# Mutating a minibinder against the bacterial ribonuclease P protein

The target was the protein component of bacterial ribonuclease P, the enzyme that trims the 5′ ends of precursor tRNAs. The binding site spanned helices, strands and loops, and combined hydrophobic side chains with many lysines and arginines.

Target sequence: MPTTVSSKDCSYQKHQRLVSKADFSRIFENNQRSVDPLFTVLGKNNDLGYARLGMAISMKIAGNAVRRNRLKRAVRESFRHAGDTLPAIDFVVMAKAGATLADRGKLRHSLDRHWQKVSEKCAA

Starting 63-residue minibinder: QEMRREIERIARGQDFDLAELLAEIYRSGGEYDLEDADPEAKEFIREFFEIVYEVYRRREAAR

The predicted pose of the binder on its target:
């Protein structure tokens, strides 16, 4: 049995990515949400035993590919760090114009708060 | 098409708070692109925002 490290336990893994039309349709049909000037985050319970993430980031809002990738990384890092604490919820993060003006610390604080708020609403 | 009819059913079922929120997002950026999503999902989301925005505007005009 191989004992080599193939990936870190806290990495954002492929199976945690929302991909299909059916997944997004299900979430947008009915969800819990949390909103601030930086992001809107939607969530819906799943039956998988782990959290999943989808991201919707407009190029027009971001301004260019570099800035869009910066936002994507901030979202992935926040999700990855929270991963072990997140319930089995599908999250969709939508970036708003305010996110392009925010520094890394503000982005992280906003996202961490959204995971908490959405998780609380899905539990109720 | 089949996808459009599905989106219209979902959009008619959206609560007004979500429609208002999506309308704000649509006005500011227009086209959203889903990261990692397959082409069918990307098409779905683009049409979804457009239709939800239309439903929102129609309901606002009727107030």
């Amino acid at each position: 049995m191989p004992t080599t490290v193939s990936s870190k336990d806290c990495s954002y893994q492929k199976h945690q990515r929302l991909v299909s039309k059916a997944d997004f349709s299900r979430i947008f049909e009915n969800n819990q949400r949390s909103v601030d000037p930086l992001f809107t985050v939607l969530g819906k319970n799943n039956d998988l035993g782990y959290a999943r993430l989808g991201m919707a980031i407009s190029m027009k809002i971001a301004g260019n590919a570099v800035r869009r990738n910066r936002l994507k990384r901030a979202v992935r890092e926040s999700f990855r760090h929270a991963g072990d604490t997140l319930p089995a919820i599908d999250f969709v993060v939508m970036a708003k114009a305010g996110a392009t003006l925010a520094d890394r610390g503000k982005l992280r604080h906003s996202l961490d708060r959204h995971w908490q708020k959405v998780s609380e609403k899905c539990a109720a | 098409q089949e996808m459009r009819r599905e989106i219209e059913r979902i959009a008619r079922g959206q609560d007004f708070d979500l429609a208002e929120l999506l309308a704000e997002i649509y006005r500011s950026g227009g086209e959203y692109d889903l990261e990692d999503a397959d082409p069918e999902a990307k098409e779905f989301i683009r049409e979804f925002f457009e239709i939800v925005y239309e439903v929102y505007r129609r309901r606002e005009a009727a107030r």

All structures and effects on binding described here were computational predictions, not measurements. At each step, a script mutated the best design so far, called the template.

## Step 1: L21Q and E35D

Binder L21, in helix 2, rested against target T40. Loop residue E35 made a backbone hydrogen bond with target M55 and salt bridges with K72 and R76. The mutations yielded a binder predicted to grip the target more firmly, and it became the template.

Q21 touched target V35 and hydrogen-bonded to T40 and K96, while D35 kept only the K72 bridge. The amide may have suited its polar neighbours better than leucine, but neither mutation was tested alone.

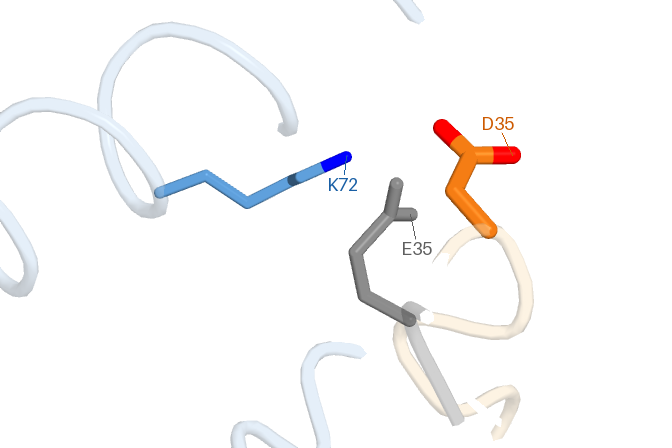
E35D near target K72, with the old side chain gray, the new one orange and target residues blue. Each close-up shows one of several predicted models, with close polar atoms joined by dashes; only those that persist from model to model count as bonds in the text.

## Step 2: L18M, D38E and F48H

Binder L18, in helix 2, touched target R33; loop residue D38 shared a backbone hydrogen bond with target V19; and F48, in helix 3, met target F28. Together, the mutations weakened predicted binding and were dropped.

Those contacts survived and M18 added target L42, but binder I10 lost target F28. The more polar histidine may have been a poorer partner for the F28 ring.

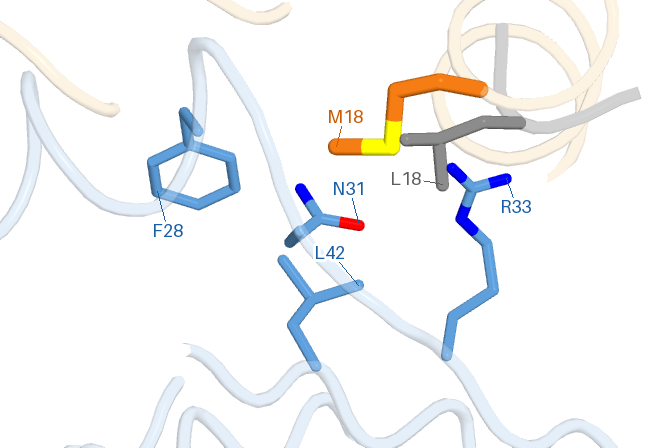
L18M with target F28, N31, R33 and L42.

## Step 3: I10V and Q14H

In binder helix 1, I10 lay against target S25, F28 and E29, while loop residue Q14 hydrogen-bonded to the target's F28 backbone. The prediction classed this mutant as strongly affinity-reducing, so the template stood.

H14 kept the hydrogen bond, and the shorter V10 no longer reached target S25. These modest changes did not readily explain so large a loss.

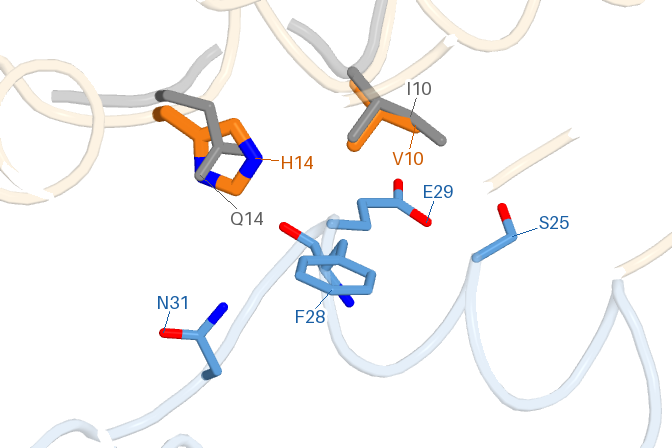
I10V and Q14H with target S25, F28, E29 and N31.

## Step 4: E6L

Binder E6, in helix 1, formed a salt bridge with target K21 and a hydrogen bond to S25. The E6L variant showed poorer predicted binding and was set aside.

L6 met target E29 instead, and nearby contacts rearranged: binder M3 and R9 gained partners while I10 and Q14 lost some. The likely cost was the carboxylate, whose polar bonds a leucine side chain cannot replace.

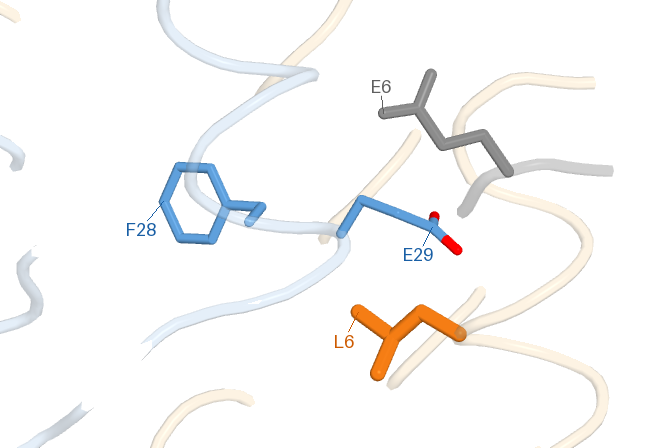
E6L with target F28 and E29.

## Step 5: D36G

Binder loop residue D36 formed a salt bridge with target R17. What D36G did to modelled binding was improve it, and the mutation was carried forward.

G36 hydrogen-bonded to target R17 through its backbone, and binder E31 and D33 gained backbone hydrogen bonds with target M59 and I57, respectively. Glycine allows backbone angles that other residues resist, so it probably let the loop settle against the target, a benefit that can outweigh a salt bridge.

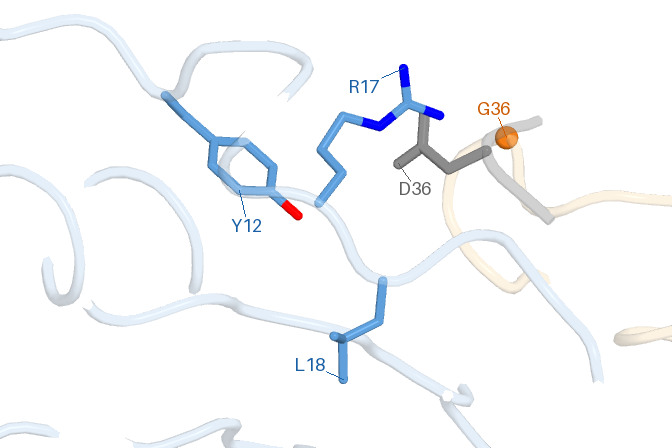
D36G with target Y12, R17 and L18.

## Step 6: A19L and F44Y

Binder A19, in helix 2, had no lasting contact with the target, whereas F44, in helix 3, sat against target K21, F24 and S25. The resulting binder was predicted to hold on more firmly and became the template.

Y44 kept the ring contacts and added a hydrogen bond to target S25, while L19 stayed off the interface. Either the new bond or an indirect effect of leucine on the binder's own fold could have helped.

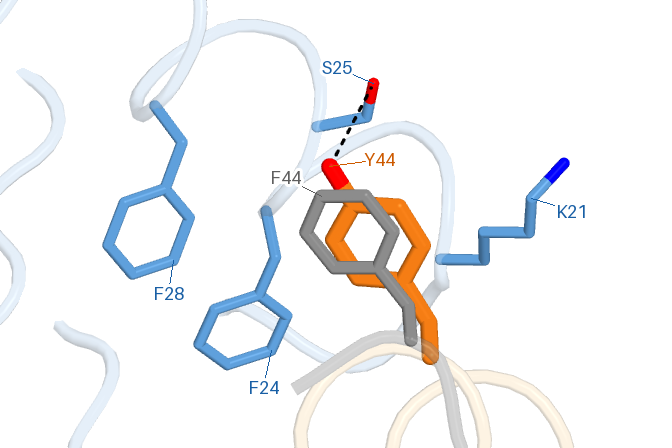
F44Y with target K21, F24, S25 and F28.

## Step 7: Y32N and F48L

Binder loop residue Y32 lay along target I57 and S58, and binder F48 touched target F28. The pair sharply weakened computed binding and was discarded.

L48 still met target F28, but N32 only grazed S58, and binder E31 lost its hold on target M59. Removing the large ring plausibly deprived the loop of support.

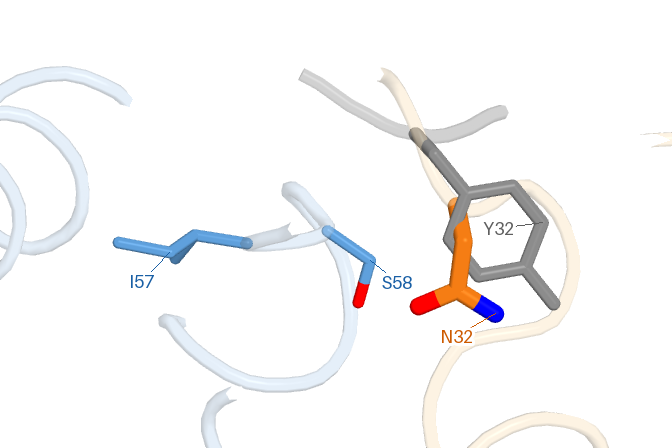
Y32N with target I57 and S58.

## Step 8: G36Y and E40R

Binder G36 lightly brushed target V19, and E40, in helix 3, rested against target K21. This mutant was computed to be strongly affinity-reducing and was not kept.

Y36 reached target L18 and V19, but binder D33 lost its bonds to target I57 and R68, and R40 found no stable partner. Tyrosine may have distorted the loop, and arginine may have been repelled by target K21.

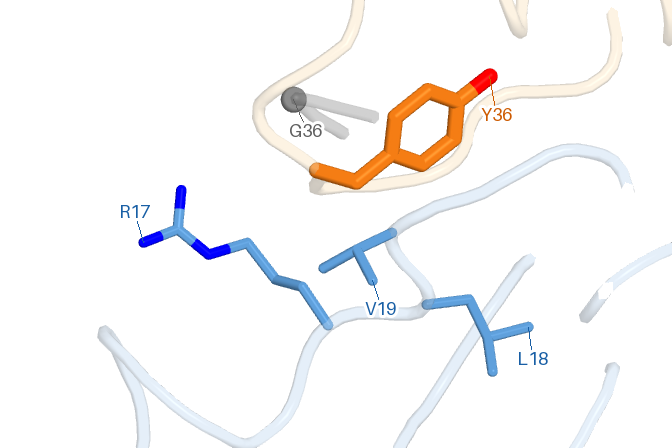
G36Y with target R17, L18 and V19.

## Step 9: D35N and I45A

Binder D35 now touched target M55 and formed salt bridges with both K72 and R76. I45, in helix 3, contacted target F24 and F28. The variant showed much poorer predicted binding, leaving the template unchanged.

Neutral N35 lost both bridges and made only a backbone hydrogen bond to target R17, while A45 fell short of target F28. Lost charge pairing and lost hydrophobic bulk were both plausible causes.

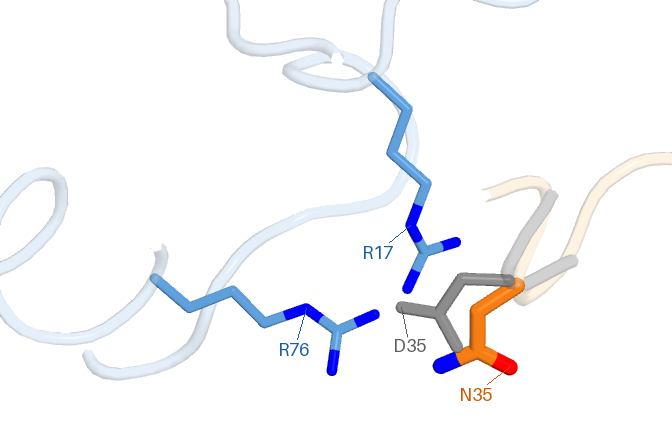
D35N with target R17 and R76.

## Step 10: S28E, L34F and D35E

Binder S28, in helix 2, skimmed target K60. In the loop, L34 lay against target F24 and A56, and D35 paired with target K72 and R76. What these mutations did to predicted binding was reduce it greatly, and none was retained.

E28 reached target I61 and A97, and F34 added target M55 and V92. E35 paired with target R17 and R76, leaving K72, and binder E31 lost target M59. The larger side chains may have gained contacts at the expense of the loop's fit.

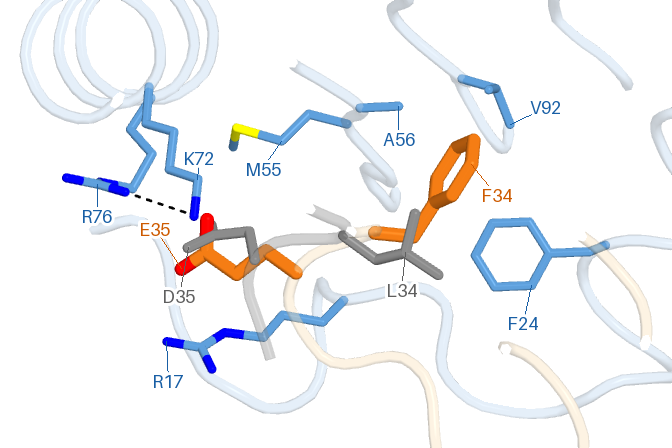
D35E and L34F with target R17, F24, M55, A56, K72, R76 and V92.

## Step 11: D35R and Y44W

Binder D35 bridged to target K72 and R76, while Y44 touched target K21, F24 and S25. The mutations yielded a binder expected to grip far less firmly, so the template stayed.

W44 added target F28 but lost the hydrogen bond to S25. R35 placed a positive charge near target R17, K72 and R76, making repulsion the likeliest explanation, although tryptophan may have contributed.

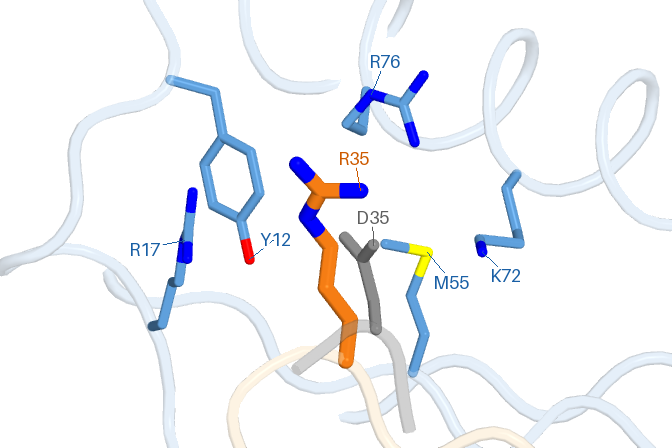
D35R with target Y12, R17, M55, K72 and R76.

## Step 12: Q14A and D35E

Binder Q14 hydrogen-bonded to the backbone of target F28, and D35 engaged target M55, K72 and R76. The two mutations greatly weakened modelled binding and were dropped.

A14 made no persistent contact. As in step 10, E35 exchanged target K72 for R17 and lost M55. This suggested that length mattered as well as charge in this loop, since glutamate is one methylene longer than aspartate.

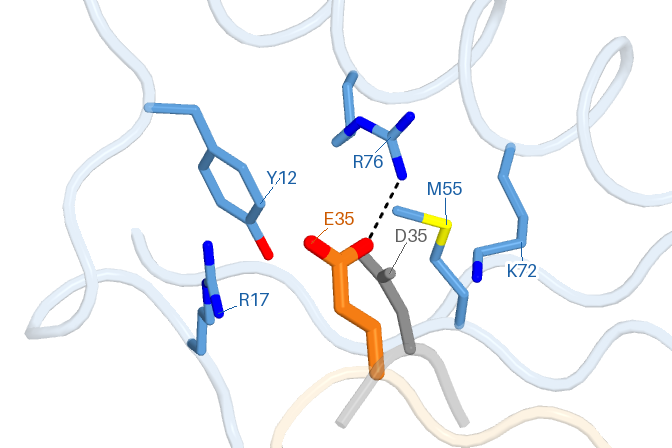
D35E with target Y12, R17, M55, K72 and R76.

## Step 13: Q14M, D38E and F48L

Binder Q14 and F48 both contacted target F28, and binder D38 was paired backbone to backbone with target V19. The prediction classed the mutant as affinity-enhancing, and all three mutations entered the template.

M14 only brushed target F28, L48 stayed against it, and E38 kept its backbone bond while reaching target S20. Binder L22 and I25 gained contacts with target F28 and K96, respectively, so the benefit may have been spread across the interface.

D38E and F48L had each appeared in a losing combination, which showed why a group's result should not be assigned to every member. The Q14 hydrogen bond also looked dispensable here, pointing toward D35E as the problem in step 12.

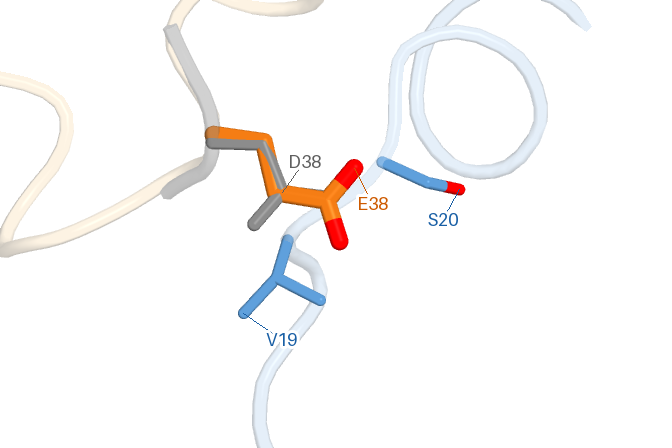
D38E with target V19 and S20.

## Step 14: Y44K

Binder Y44 covered target K21, F24 and S25 and hydrogen-bonded to the serine. The Y44K variant showed far poorer computed binding and was rejected.

K44 touched only target K21, and the binder shifted on the target, with its Q21 and E24 losing their bonds to target K96. A flexible, charged chain probably could not replace a broad ring against target F24, especially beside another lysine.

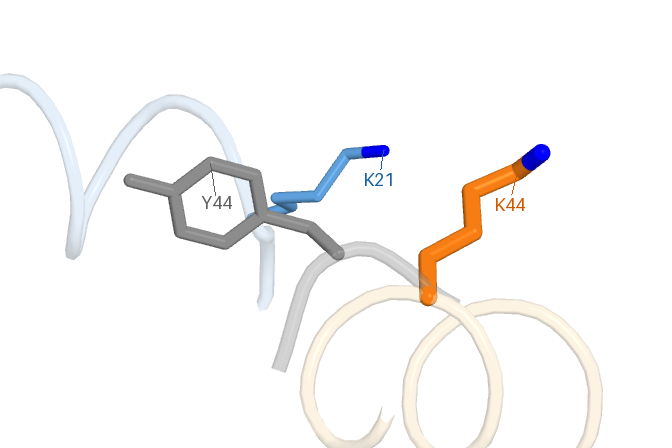
Y44K with target K21.

## Step 15: E31T and Y32F

Binder E31 touched target M59 and shared a backbone hydrogen bond with it, while Y32 lay on target I57 and S58. What the pair did to predicted binding was reduce it, so the template was retained.

T31 made only glancing contacts, and F32 moved among target F24, F28, M55, A56 and V92. Binder Q21 and E24 again lost their bonds to target K96. Without its hydroxyl, the ring may have preferred a more hydrophobic spot, disturbing the fit elsewhere.

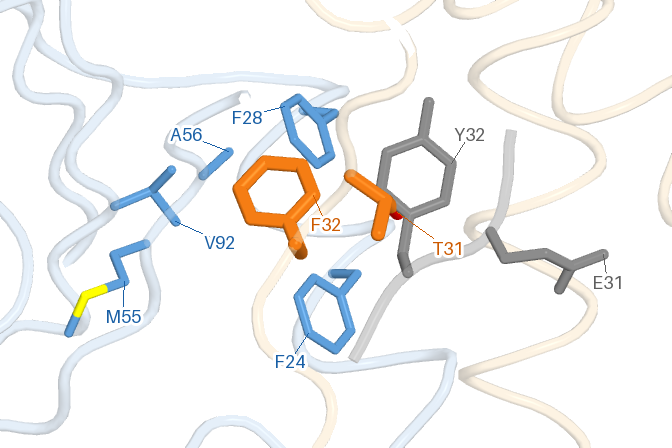
Y32F and E31T with target F24, F28, M55, A56 and V92.

## Step 16: D33F and L48I

Binder loop residue D33 formed salt bridges with target R68 and K72 and a backbone hydrogen bond with I57. Binder L48 touched target F28. The mutations gave a binder predicted to grip much less firmly, and neither was kept.

F33 preserved the backbone bond and still lay against both basic residues, but could not pair with their charges. Because I48 maintained contact with target F28, the missing salt bridges seemed the likelier cause.

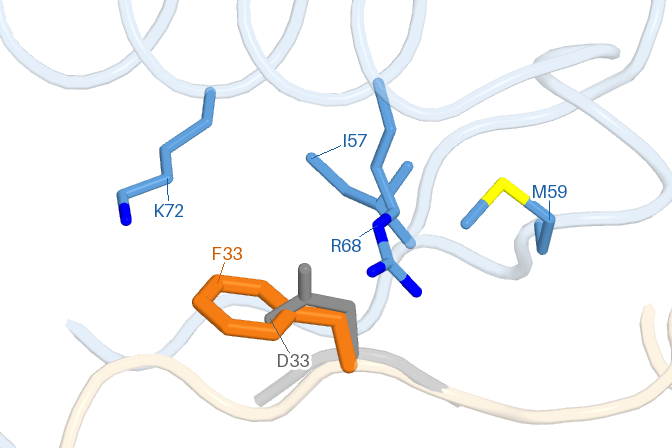
D33F with target I57, M59, R68 and K72.

## Step 17: Y44F

Binder Y44 set its ring against target K21, F24 and S25, with a hydrogen bond to S25. Y44F had essentially no effect on predicted binding, and the template kept tyrosine.

F44 touched the same residues without the hydrogen bond, suggesting that the ring mattered more than the hydroxyl. This also hinted that A19L had contributed in step 6, although the template had changed since then.

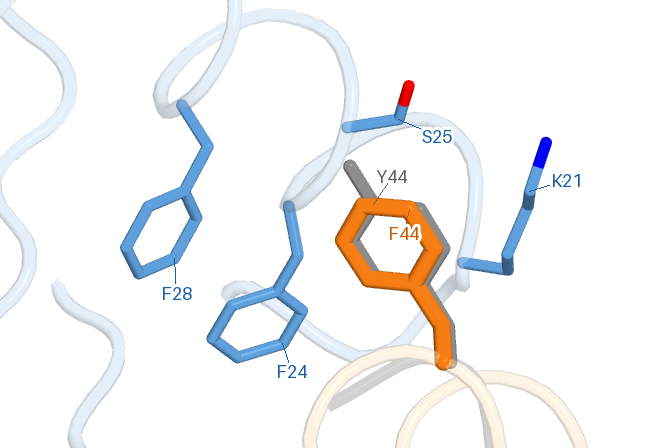
Y44F with target K21, F24, S25 and F28.

## The final design: Q14M, A19L, L21Q, E35D, D36G, D38E, F44Y and F48L

The best design overall was the template from step 13: QEMRREIERIARGMDFDLLEQLAEIYRSGGEYDLDGAEPEAKEYIRELFEIVYEVYRRREAAR

It combined the mutations of steps 1, 5, 6 and 13. Its interface was modelled with confidence, and its predicted binding was far better than that of the starting design.

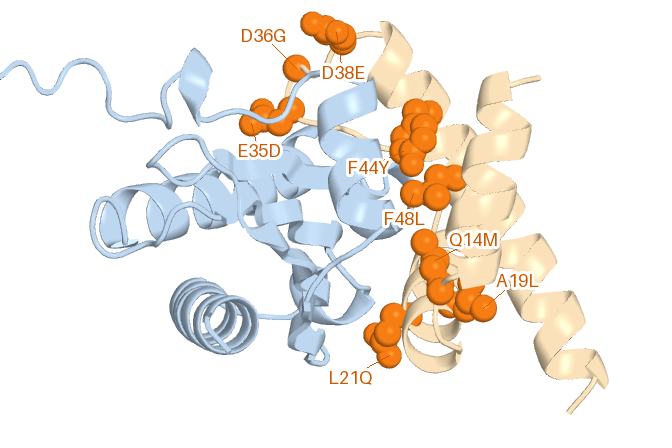
The final complex, with the target pale blue, the binder pale orange and side chains that differ from the start shown as orange spheres.

## What this target wants from a binder

The predictions favored an acidic binder loop against the target's basic patch, with aspartate at 33 facing target R68 and K72, and aspartate at 35 facing target K72 and R76. Glycine at 36 helped on its own, apparently by letting the loop form backbone bonds with target I57 and M59. The best loop also kept tyrosine at 32, leucine at 34 and a backbone bond from 38 to target V19.

Around target F24 and F28, the predictions favored hydrophobic cover: tyrosine or phenylalanine at binder position 44, accompanied by isoleucines at 10 and 45 and leucine at 48. Polar partners completed the interface, with binder E6 preferred over leucine and binder Q21 reaching target T40 and K96.

Designs were predicted to fare worse when they removed either loop aspartate's charge, lengthened or reversed the charge of residue 35, put bulk at 36, or lost the rings at 32 or 44. Only positions 6, 36 and 44 were mutated alone, so the other preferences remained inferences from combined mutations.